Substitutions in an antibody Fv against a FeoA-like domain

The target is a ferrous iron transporter FeoA-like domain-containing protein from an unclassified Helicobacter.

Target sequence: MTLINAVHGKYYKIDKIDTKNQELINRFMSLGVYEGTVVTPAFETSLKQTYSVYIDGMQVALRRSEAKIIYIEEVVGEAVDNA

Starting Fv, with each chain numbered sequentially: VH: QVQLQESGAELVRPGASVKLSCKASGYTFTRGSMNWVKQRPGQGLEWIGNIFVGNENINYNQKFKDKATLTVDKSSNTAYIQLSSPTSEDSAVYYCTRTINLRFYWGQGTTLTVSA VL: DIQLTQSPALMSASPGEKVTMTCSASSSVPLFYWYQQKPRSSPKPWIYLTSFLESGVPARFSGSGSGTSYSLTISSMEAEDAATYYCQQANSPPFTFGGGTKLELK

Modelled complex:
Amino acid sequence: MTLINAVHGKYYKIDKIDTKNQELINRFMSLGVYEGTVVTPAFETSLKQTYSVYIDGMQVALRRSEAKIIYIEEVVGEAVDNA
Amino acid sequence: QVQLQESGAELVRPGASVKLSCKASGYTFTRGSMNWVKQRPGQGLEWIGNIFVGNENINYNQKFKDKATLTVDKSSNTAYIQLSSPTSEDSAVYYCTRTINLRFYWGQGTTLTVSA
Amino acid sequence: DIQLTQSPALMSASPGEKVTMTCSASSSVPLFYWYQQKPRSSPKPWIYLTSFLESGVPARFSGSGSGTSYSLTISSMEAEDAATYYCQQANSPPFTFGGGTKLELK
């Protein structure tokens, strides 16, 4: 599943980011968005073109086109990785 | 293993600027944010601000915006807080705390004493 | 700024008693944390993201809540649990703390 399917109130670990666009990868890295990052939706799920998530002390706004290439896995009952 | 080693206790005169340090290890320094927290003797905890090392964004608690300056040195994996024009109200323990994957990791704290 | 109000400010419990303390927020704060602090020691991360126990925290501790209302529960008080507990939100800067609940052994 991708970040566009993330449910508010749940926590997710980024599995992969499906792009070879270096400018987009660099933008994601500057926002703390890369594999292994834990995120949670800032708002209830919406059909809007902007997805906001919390990452390590920041609220980060992503376009739908960005969110749909970020693959996630739900973190349930487990300790969140430090890394 | 995330480790945060803060500088040793400081005793300064009022008005003498002071800079406290927090050296990080056990993770990629440019990930996440470094926060600073103040605790006066017998008092609660106050969040001062943070710096997100990856994009260099800084958030200050408005209460501390004219008191504290947050910086980082990526070559030494060290975060700093500089306190301008210290007064007795600035005497406290200062903690650095690291946010990684929505969890906080804490240094041991640095005691600052401002005394004439 | 989001205000966190902890209740009670001071409480005591005998060994074996169930302890519940609360923290209420002035607005919804899904990123919510608890700390334990003993005298002459730094605050220790205790519960993260509402309900996850930090490493080494005894299983008698639990956290719960959502929106604006959060609680920390000790199922059976032990002497080592006497400490001051702080809540914190990391939803929006400034990442404010509650005023603390001091828990004493009766």
């Amino acid at each position: 599943m991708t970040l566009i399917n993330a449910v508010h109130g749940k926590y997710y670990k980024i599995d992969k980011i499906d792009t070879k666009n270096q400018e987009l990868i660099n933008r994601f890295m500057s926002l703390g968005v890369y594999e292994g990052t834990v995120v949670t939706p800032a708002f209830e799920t919406s059909l809007k073109q902007t997805y906001s998530v919390y990452i390590d002390g920041m609220q980060v706004a992503l376009r739908r086109s960005e969110a749909k290439i970020i693959y996630i896995e739900e973190v349930v009952g487990e300790a969140v990785d430090n890394a | 293993q995330v480790q945060l080693q803060e500088s040793g206790a400081e005793l300064v005169r009022p008005g003498a600027s002071v800079k406290l340090s927090c050296k990080a290890s056990g993770y990629t320094f440019t990930r996440g944010s470094m926060n600073w927290v103040k605790q006066r003797p017998g008092q609660g905890l106050e969040w001062i601000g943070n710096i997100f090392v990856g994009n260099e964004n800084i958030n200050y608690n408005q209460k501390f915006k004219d008191k504290a300056t947050l910086t980082v040195d990526k070559s030494s994996n060290t975060a700093y807080i500089q306190l301008s024009s210290p007064t007795s109200e600035d005497s406290a323990v200062y903690y650095c705390t690291r946010t990684i994957n929505l969890r906080f990791y804490w240094g041991q704290g640095t005691t600052l004493t401002v005394s004439a | 700024d989001i205000q966190l109000t902890q209740s009670p400010a001071l409480m005591s419990a005998s060994p074996g008693e169930k302890v519940t303390m609360t923290c209420s927020a002035s607005s919804s704060v899904p990123l919510f944390y608890w700390y334990q602090q003993k005298p002459r020691s730094s605050p220790k991360p205790w519960i993260y993201l509402t309900s996850f126990l930090e490493s080494g925290v005894p299983a008698r501790f639990s956290g719960s809540g959502s929106g604006t209302s959060y609680s920390l529960t000790i199922s059976s008080m032990e002497a080592e649990d006497a400490a001051t507990y702080y809540c914190q939100q990391a939803n929006s800067p400034p990442f404010t703390f509650g005023g603390g609940t001091k828990l004493e052994l009766k």

All structures and binding effects here are computed predictions, not measurements.

1. The first variant carries heavy N101W in CDR-H3. The asparagine lies against target V38 and hydrogen-bonds to its backbone, while its own backbone bonds to target D56. Per the model, N101W probably lowers affinity. No reliable bound arrangement emerges, perhaps because the bulky indole cannot fit where the small amide sits.

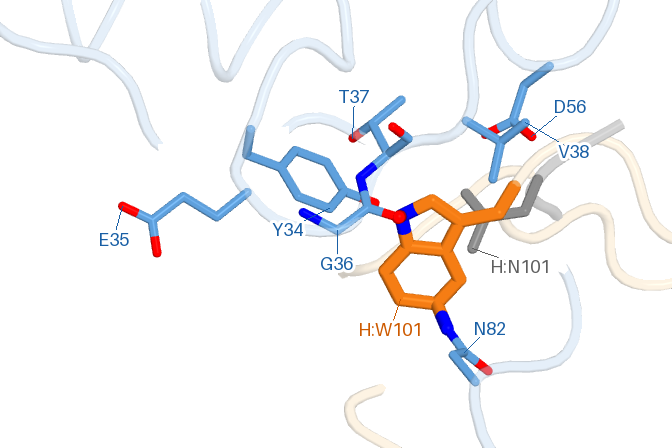
Heavy N101W near target V38 and D56, with the old side chain gray, the new one orange and target residues blue. The close-ups each come from a single predicted structure, whose polar contacts are dashed; a bond that most other predictions lack is treated as absent in the text.

2. Light F95L replaces a CDR-L3 phenylalanine that rests on target G57. Against the parent sequence, still the starting Fv, it likely loses on binding. The complex cannot be placed with confidence. Glycine leaves its backbone exposed, and a flat ring may cover that surface better than a branched leucine.

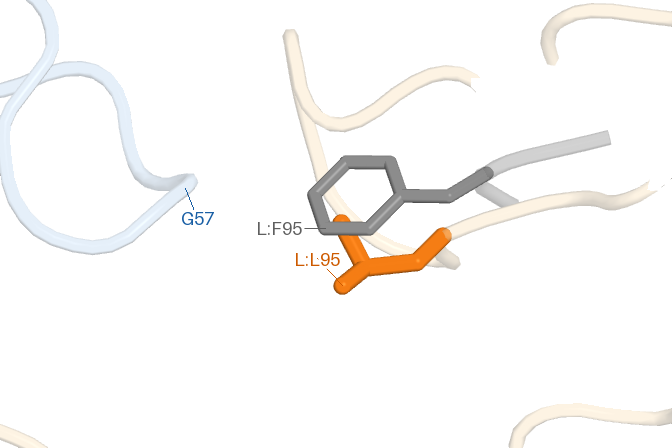
Light F95L near target G57.

3. Light P30V changes a CDR-L1 proline that only grazes target Y11 and Y54. This variant wins on predicted affinity by a wide margin and becomes the parent sequence. Valine contacts target H8 and Y54, and its backbone hydrogen-bonds to Y11, although heavy L102 loses contact with that tyrosine. Removing proline frees a backbone NH and relaxes the loop, which may allow the closer fit.

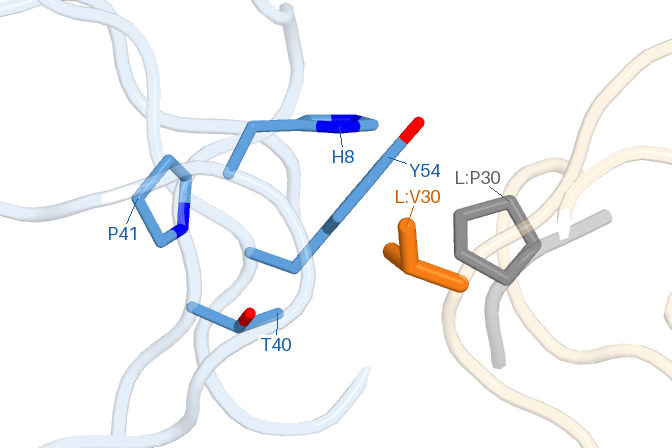
Light P30V near target H8, T40, P41 and Y54.

4. Heavy N101S shortens the asparagine, which now bonds to the backbones of both target G36 and V38. When it is introduced into the parent sequence, predicted binding declines, so asparagine stays. Serine keeps the same contacts, and light V30 loses target H8. The local contacts do not explain the decline.

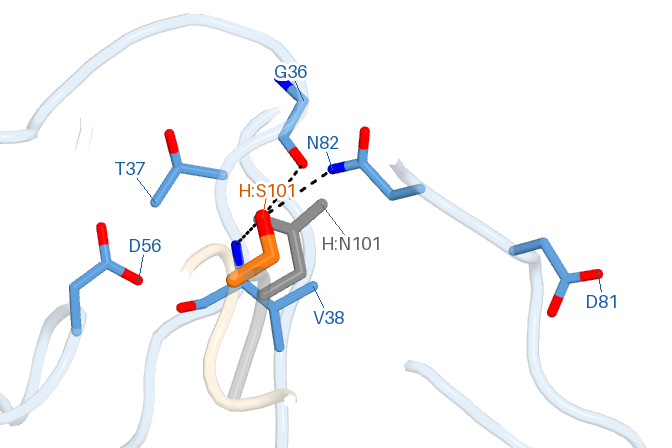
Heavy N101S near target G36, V38 and D56.

5. Light F52R and light N91D enter together. The CDR-L2 phenylalanine touches target Y11, V76 and G77, while the CDR-L3 asparagine contacts and hydrogen-bonds to target Y54. Relative to the parent sequence, modelled binding deteriorates, and neither is kept. Arginine bonds to the backbones of target V75 and G77, aspartate preserves the Y54 interactions, and light V30 loses its H8 contact and Y11 bond. The new polar bonds may not repay the lost packing, though neither substitution can be blamed alone.

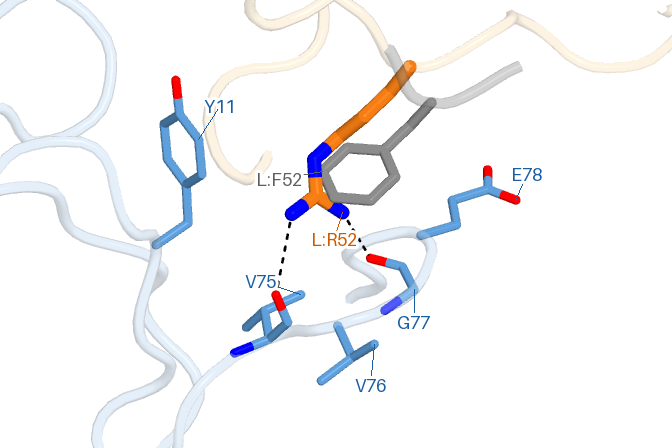
Light F52R near target Y11, V75, V76 and G77.

6. Heavy T99L is paired with light N91D. The CDR-H3 threonine touches and hydrogen-bonds to target D56, as the asparagine does with target Y54. Per the model, the pair probably boosts affinity, and both join the parent sequence. Each new residue keeps its contact without the hydrogen bond, and light Y48 leaves target V80. These bonds appear dispensable. Leucine may fill the space better, but the contacts neither explain the gain nor divide the credit.

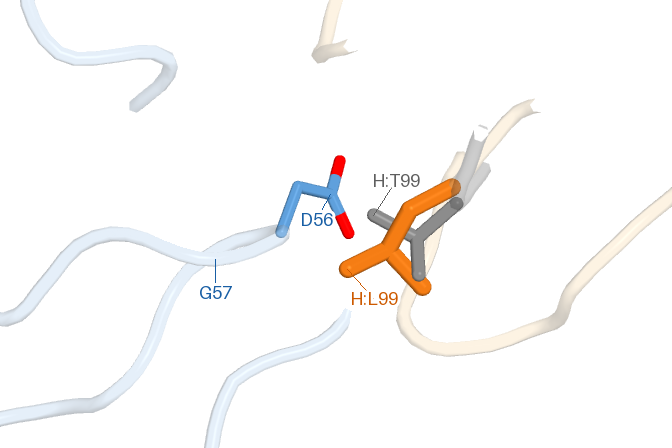
Heavy T99L near target D56 and G57.

7. Light V30I and light D91W enlarge neighbors of target Y54. The valine also touches target H8 and bonds to Y11. Against the parent sequence, the pair likely loses heavily on binding. Isoleucine contacts target H8, G9 and Y11, keeping the bond but leaving Y54. Tryptophan contacts H8, A42 and Y54 and bonds to Y54 through its backbone. Heavy R98 and R103 reach target N82, but light F95 loses G57. The combined bulk may shift the Fv out of its preferred position despite the added contacts.

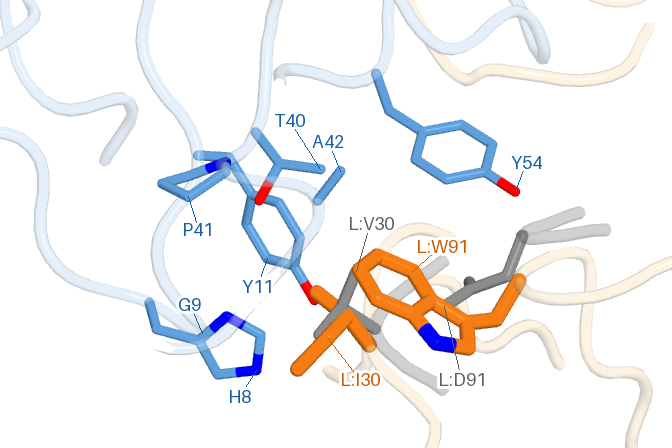
Light V30I and D91W near target H8, G9, Y11, A42 and Y54.

8. Heavy G54P replaces a CDR-H2 glycine with no persistent target contact. The variant wins on predicted affinity and becomes the parent sequence. Proline rests against target S30 in a helix. Nearby heavy F52 gains target L31, G32 and D56 while leaving G57, and light T50 loses a bond to target Y11. Proline plausibly stiffens the loop in a shape that seats the phenylalanine well.

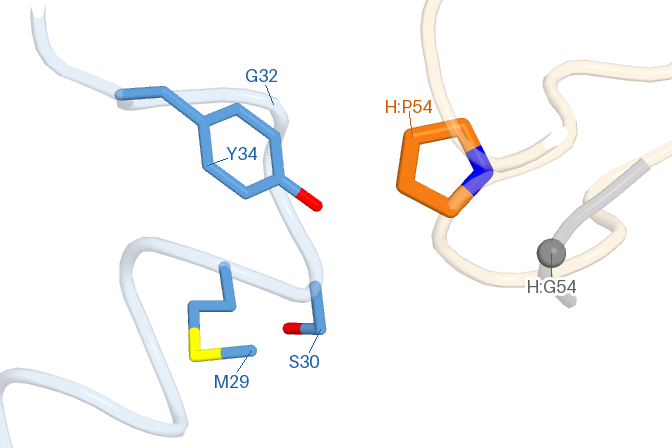
Heavy G54P near target M29, S30, G32 and Y34.

9. Light L49W alters a CDR-L2 leucine that lies against target Y11. When it is introduced into the parent sequence, predicted binding declines sharply. The model finds no dependable way to dock this variant, suggesting that the space beside Y11 is too tight for an indole.

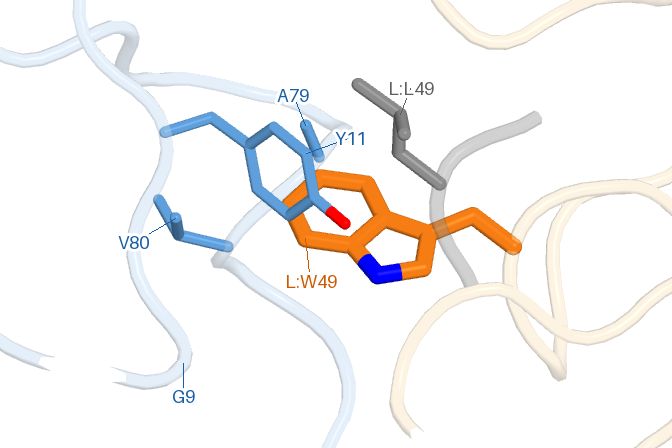
Light L49W near target G9, Y11, A79 and V80.

10. Heavy N101Y replaces the asparagine that bonds to target V38 and D56. Relative to the parent sequence, computed binding deteriorates greatly. Tyrosine lies along target G36, T37 and V38 and keeps the D56 bond, but loses the bond to V38. Light D91 gains a bond to target Y54, while heavy S33 and F52 lose D56 and heavy P54 loses S30. With tryptophan and serine also faring worse, the site seems to need both the size and the polarity of asparagine.

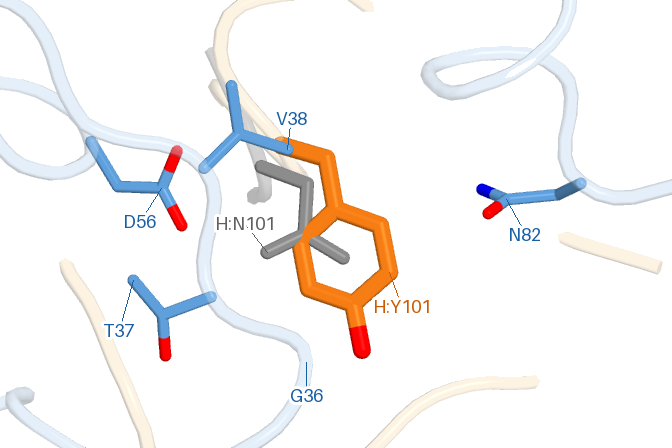
Heavy N101Y near target G36, T37, V38 and D56.

11. Heavy L102P accompanies light L31M. The CDR-H3 leucine covers the target strand at V38, V39 and T40, and its backbone bonds to D56. The CDR-L1 leucine touches target T40 and Y54. Per the model, the pair probably lowers affinity substantially. Proline contacts only target V38 and V80, and methionine only T40. Heavy F52 also loses D56, and heavy P54 loses S30. Proline has no NH to offer D56, a plausible cause, although the loss of Y54 may contribute.

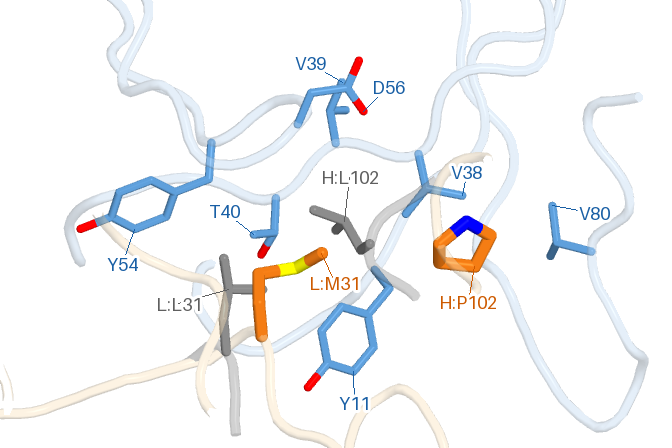
Heavy L102P and light L31M near target V38, V39, T40, Y54 and D56.

12. Heavy L102I and light D91V change that same strand-covering leucine and the aspartate beside target Y54. Against the parent sequence, the pair likely loses by a large margin. Valine still touches Y54. Isoleucine keeps V38 and the D56 bond but trades V39 and T40 for target Y11 and V80. Light V30 loses H8, while other contacts form toward the target's C-terminus. Both L102 replacements give up V39 and T40, hinting that leucine's shape matters, though neither is tested alone.

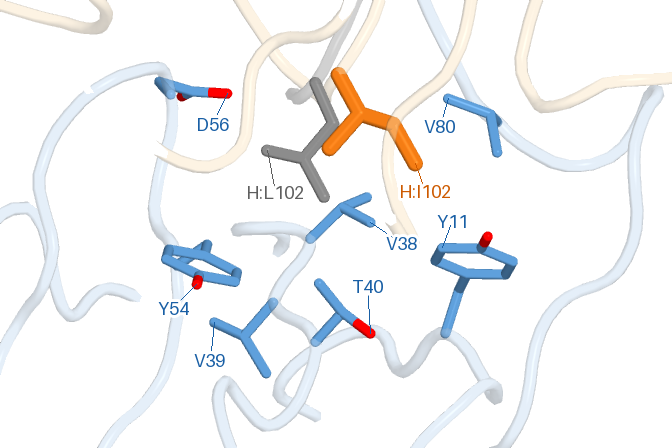
Heavy L102I near target Y11, V38, V39, T40, D56 and V80.

13. Heavy N55E changes a CDR-H2 asparagine that touches target S30 and bonds to its backbone. Against the parent sequence, this variant loses badly on predicted affinity. Glutamate merely brushes S30, heavy F52 loses target L31 and G32, and heavy S33 loses its D56 bond. A carboxylate cannot donate a hydrogen bond to a backbone carbonyl, which may be why the loop loosens.

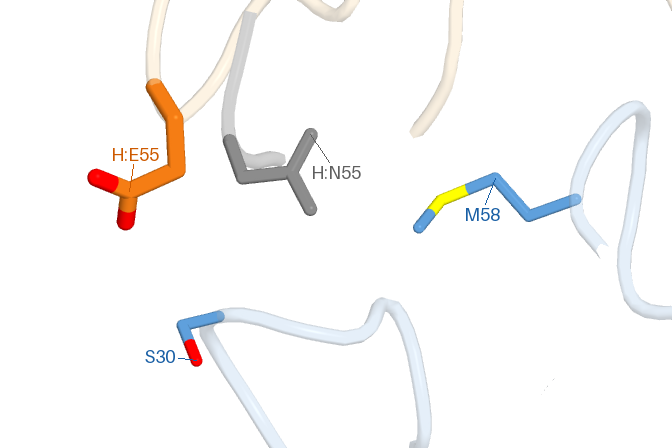
Heavy N55E near target S30 and M58.

14. Heavy F52V is combined with light F32G. The heavy phenylalanine spans target L31, G32, I55, D56 and M58, whereas the light one, in CDR-L1, makes no lasting target contact. When both substitutions enter the parent sequence, modelled binding declines steeply. Valine reaches only M58, glycine makes no steady contact, and heavy N55 loses its S30 bond. Lost aromatic coverage is the likeliest reason, but glycine could also destabilize its own loop.

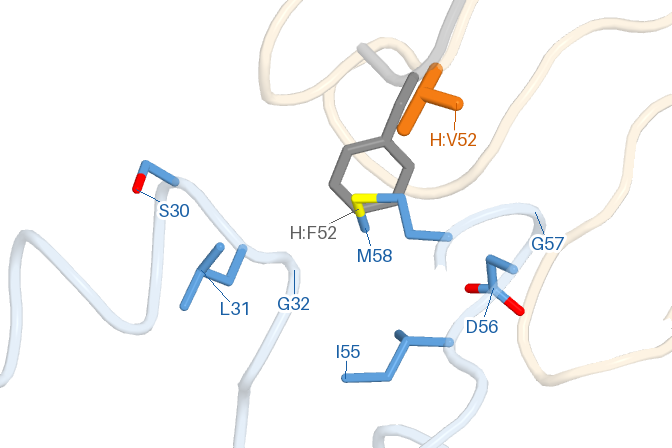
Heavy F52V near target L31, G32, I55, D56 and M58.

15. Light V30P restores the original proline in place of the valine that touches target H8 and Y54 and bonds to Y11. Relative to the parent sequence, predicted binding deteriorates markedly. Proline again only skims Y11 and Y54. Heavy L102 loses target V39 and light L31 loses T40, and gains elsewhere, including a heavy R31 bond to target E35, do not compensate. The reversal supports the reading of variant 3.

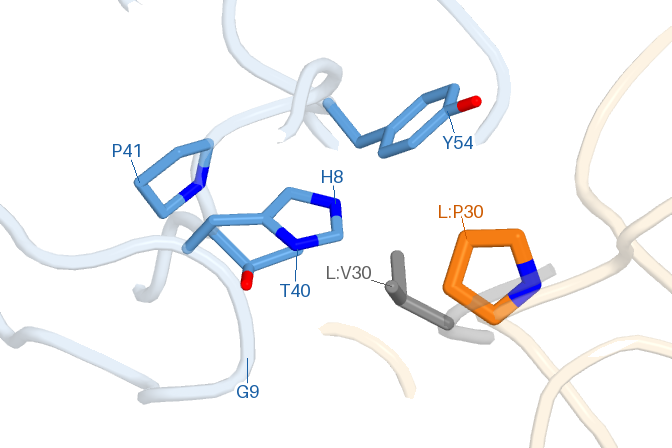
Light V30P near target H8, G9, T40, P41 and Y54.

The best design is variant 8, carrying light P30V and N91D with heavy G54P and T99L. It is predicted to bind far better than the starting Fv, with a confidently modelled interface.

Final sequence: VH: QVQLQESGAELVRPGASVKLSCKASGYTFTRGSMNWVKQRPGQGLEWIGNIFVPNENINYNQKFKDKATLTVDKSSNTAYIQLSSPTSEDSAVYYCTRLINLRFYWGQGTTLTVSA VL: DIQLTQSPALMSASPGEKVTMTCSASSSVVLFYWYQQKPRSSPKPWIYLTSFLESGVPARFSGSGSGTSYSLTISSMEAEDAATYYCQQADSPPFTFGGGTKLELK

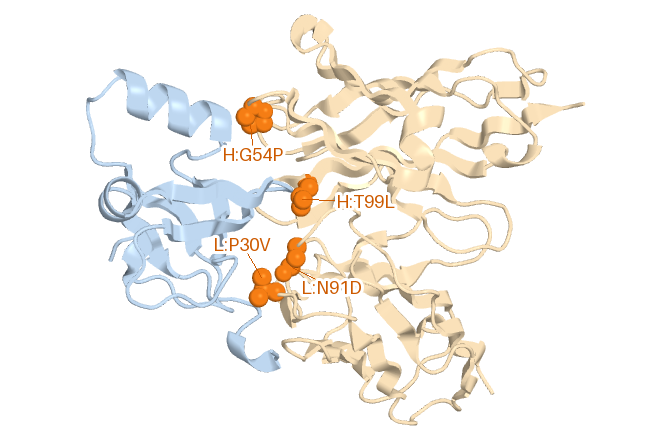
The final complex, with the target pale blue, the binder pale orange and side chains that differ from the start as orange spheres.

The predictions favor a binder that combines close packing with hydrogen bonds involving backbone atoms. At the center, target D56 and the V38–T40 strand are best served by asparagine at heavy 101 and leucine at heavy 102, supported by heavy S33 and L99. The patch from target S30 to G32, together with M58, favors a broad aromatic ring at heavy 52, a rigid proline at heavy 54 and a neutral amide at heavy 55.

On the light chain, target H8, Y11 and Y54 favor modest aliphatic residues: valine with its free backbone NH at position 30, and leucines at 31 and 49. Light 91 accommodates asparagine or aspartate, and target G57 favors phenylalanine at light 95.

The predictions argue against large rings at heavy 101 or light 49, serine at heavy 101, glutamate at heavy 55, leucine at light 95 and proline at light 30. Paired substitutions also caution against replacing heavy L102 or F52, or enlarging light 30 and 91 together. New contacts toward the target's C-terminus do not appear to repay a disturbed central fit.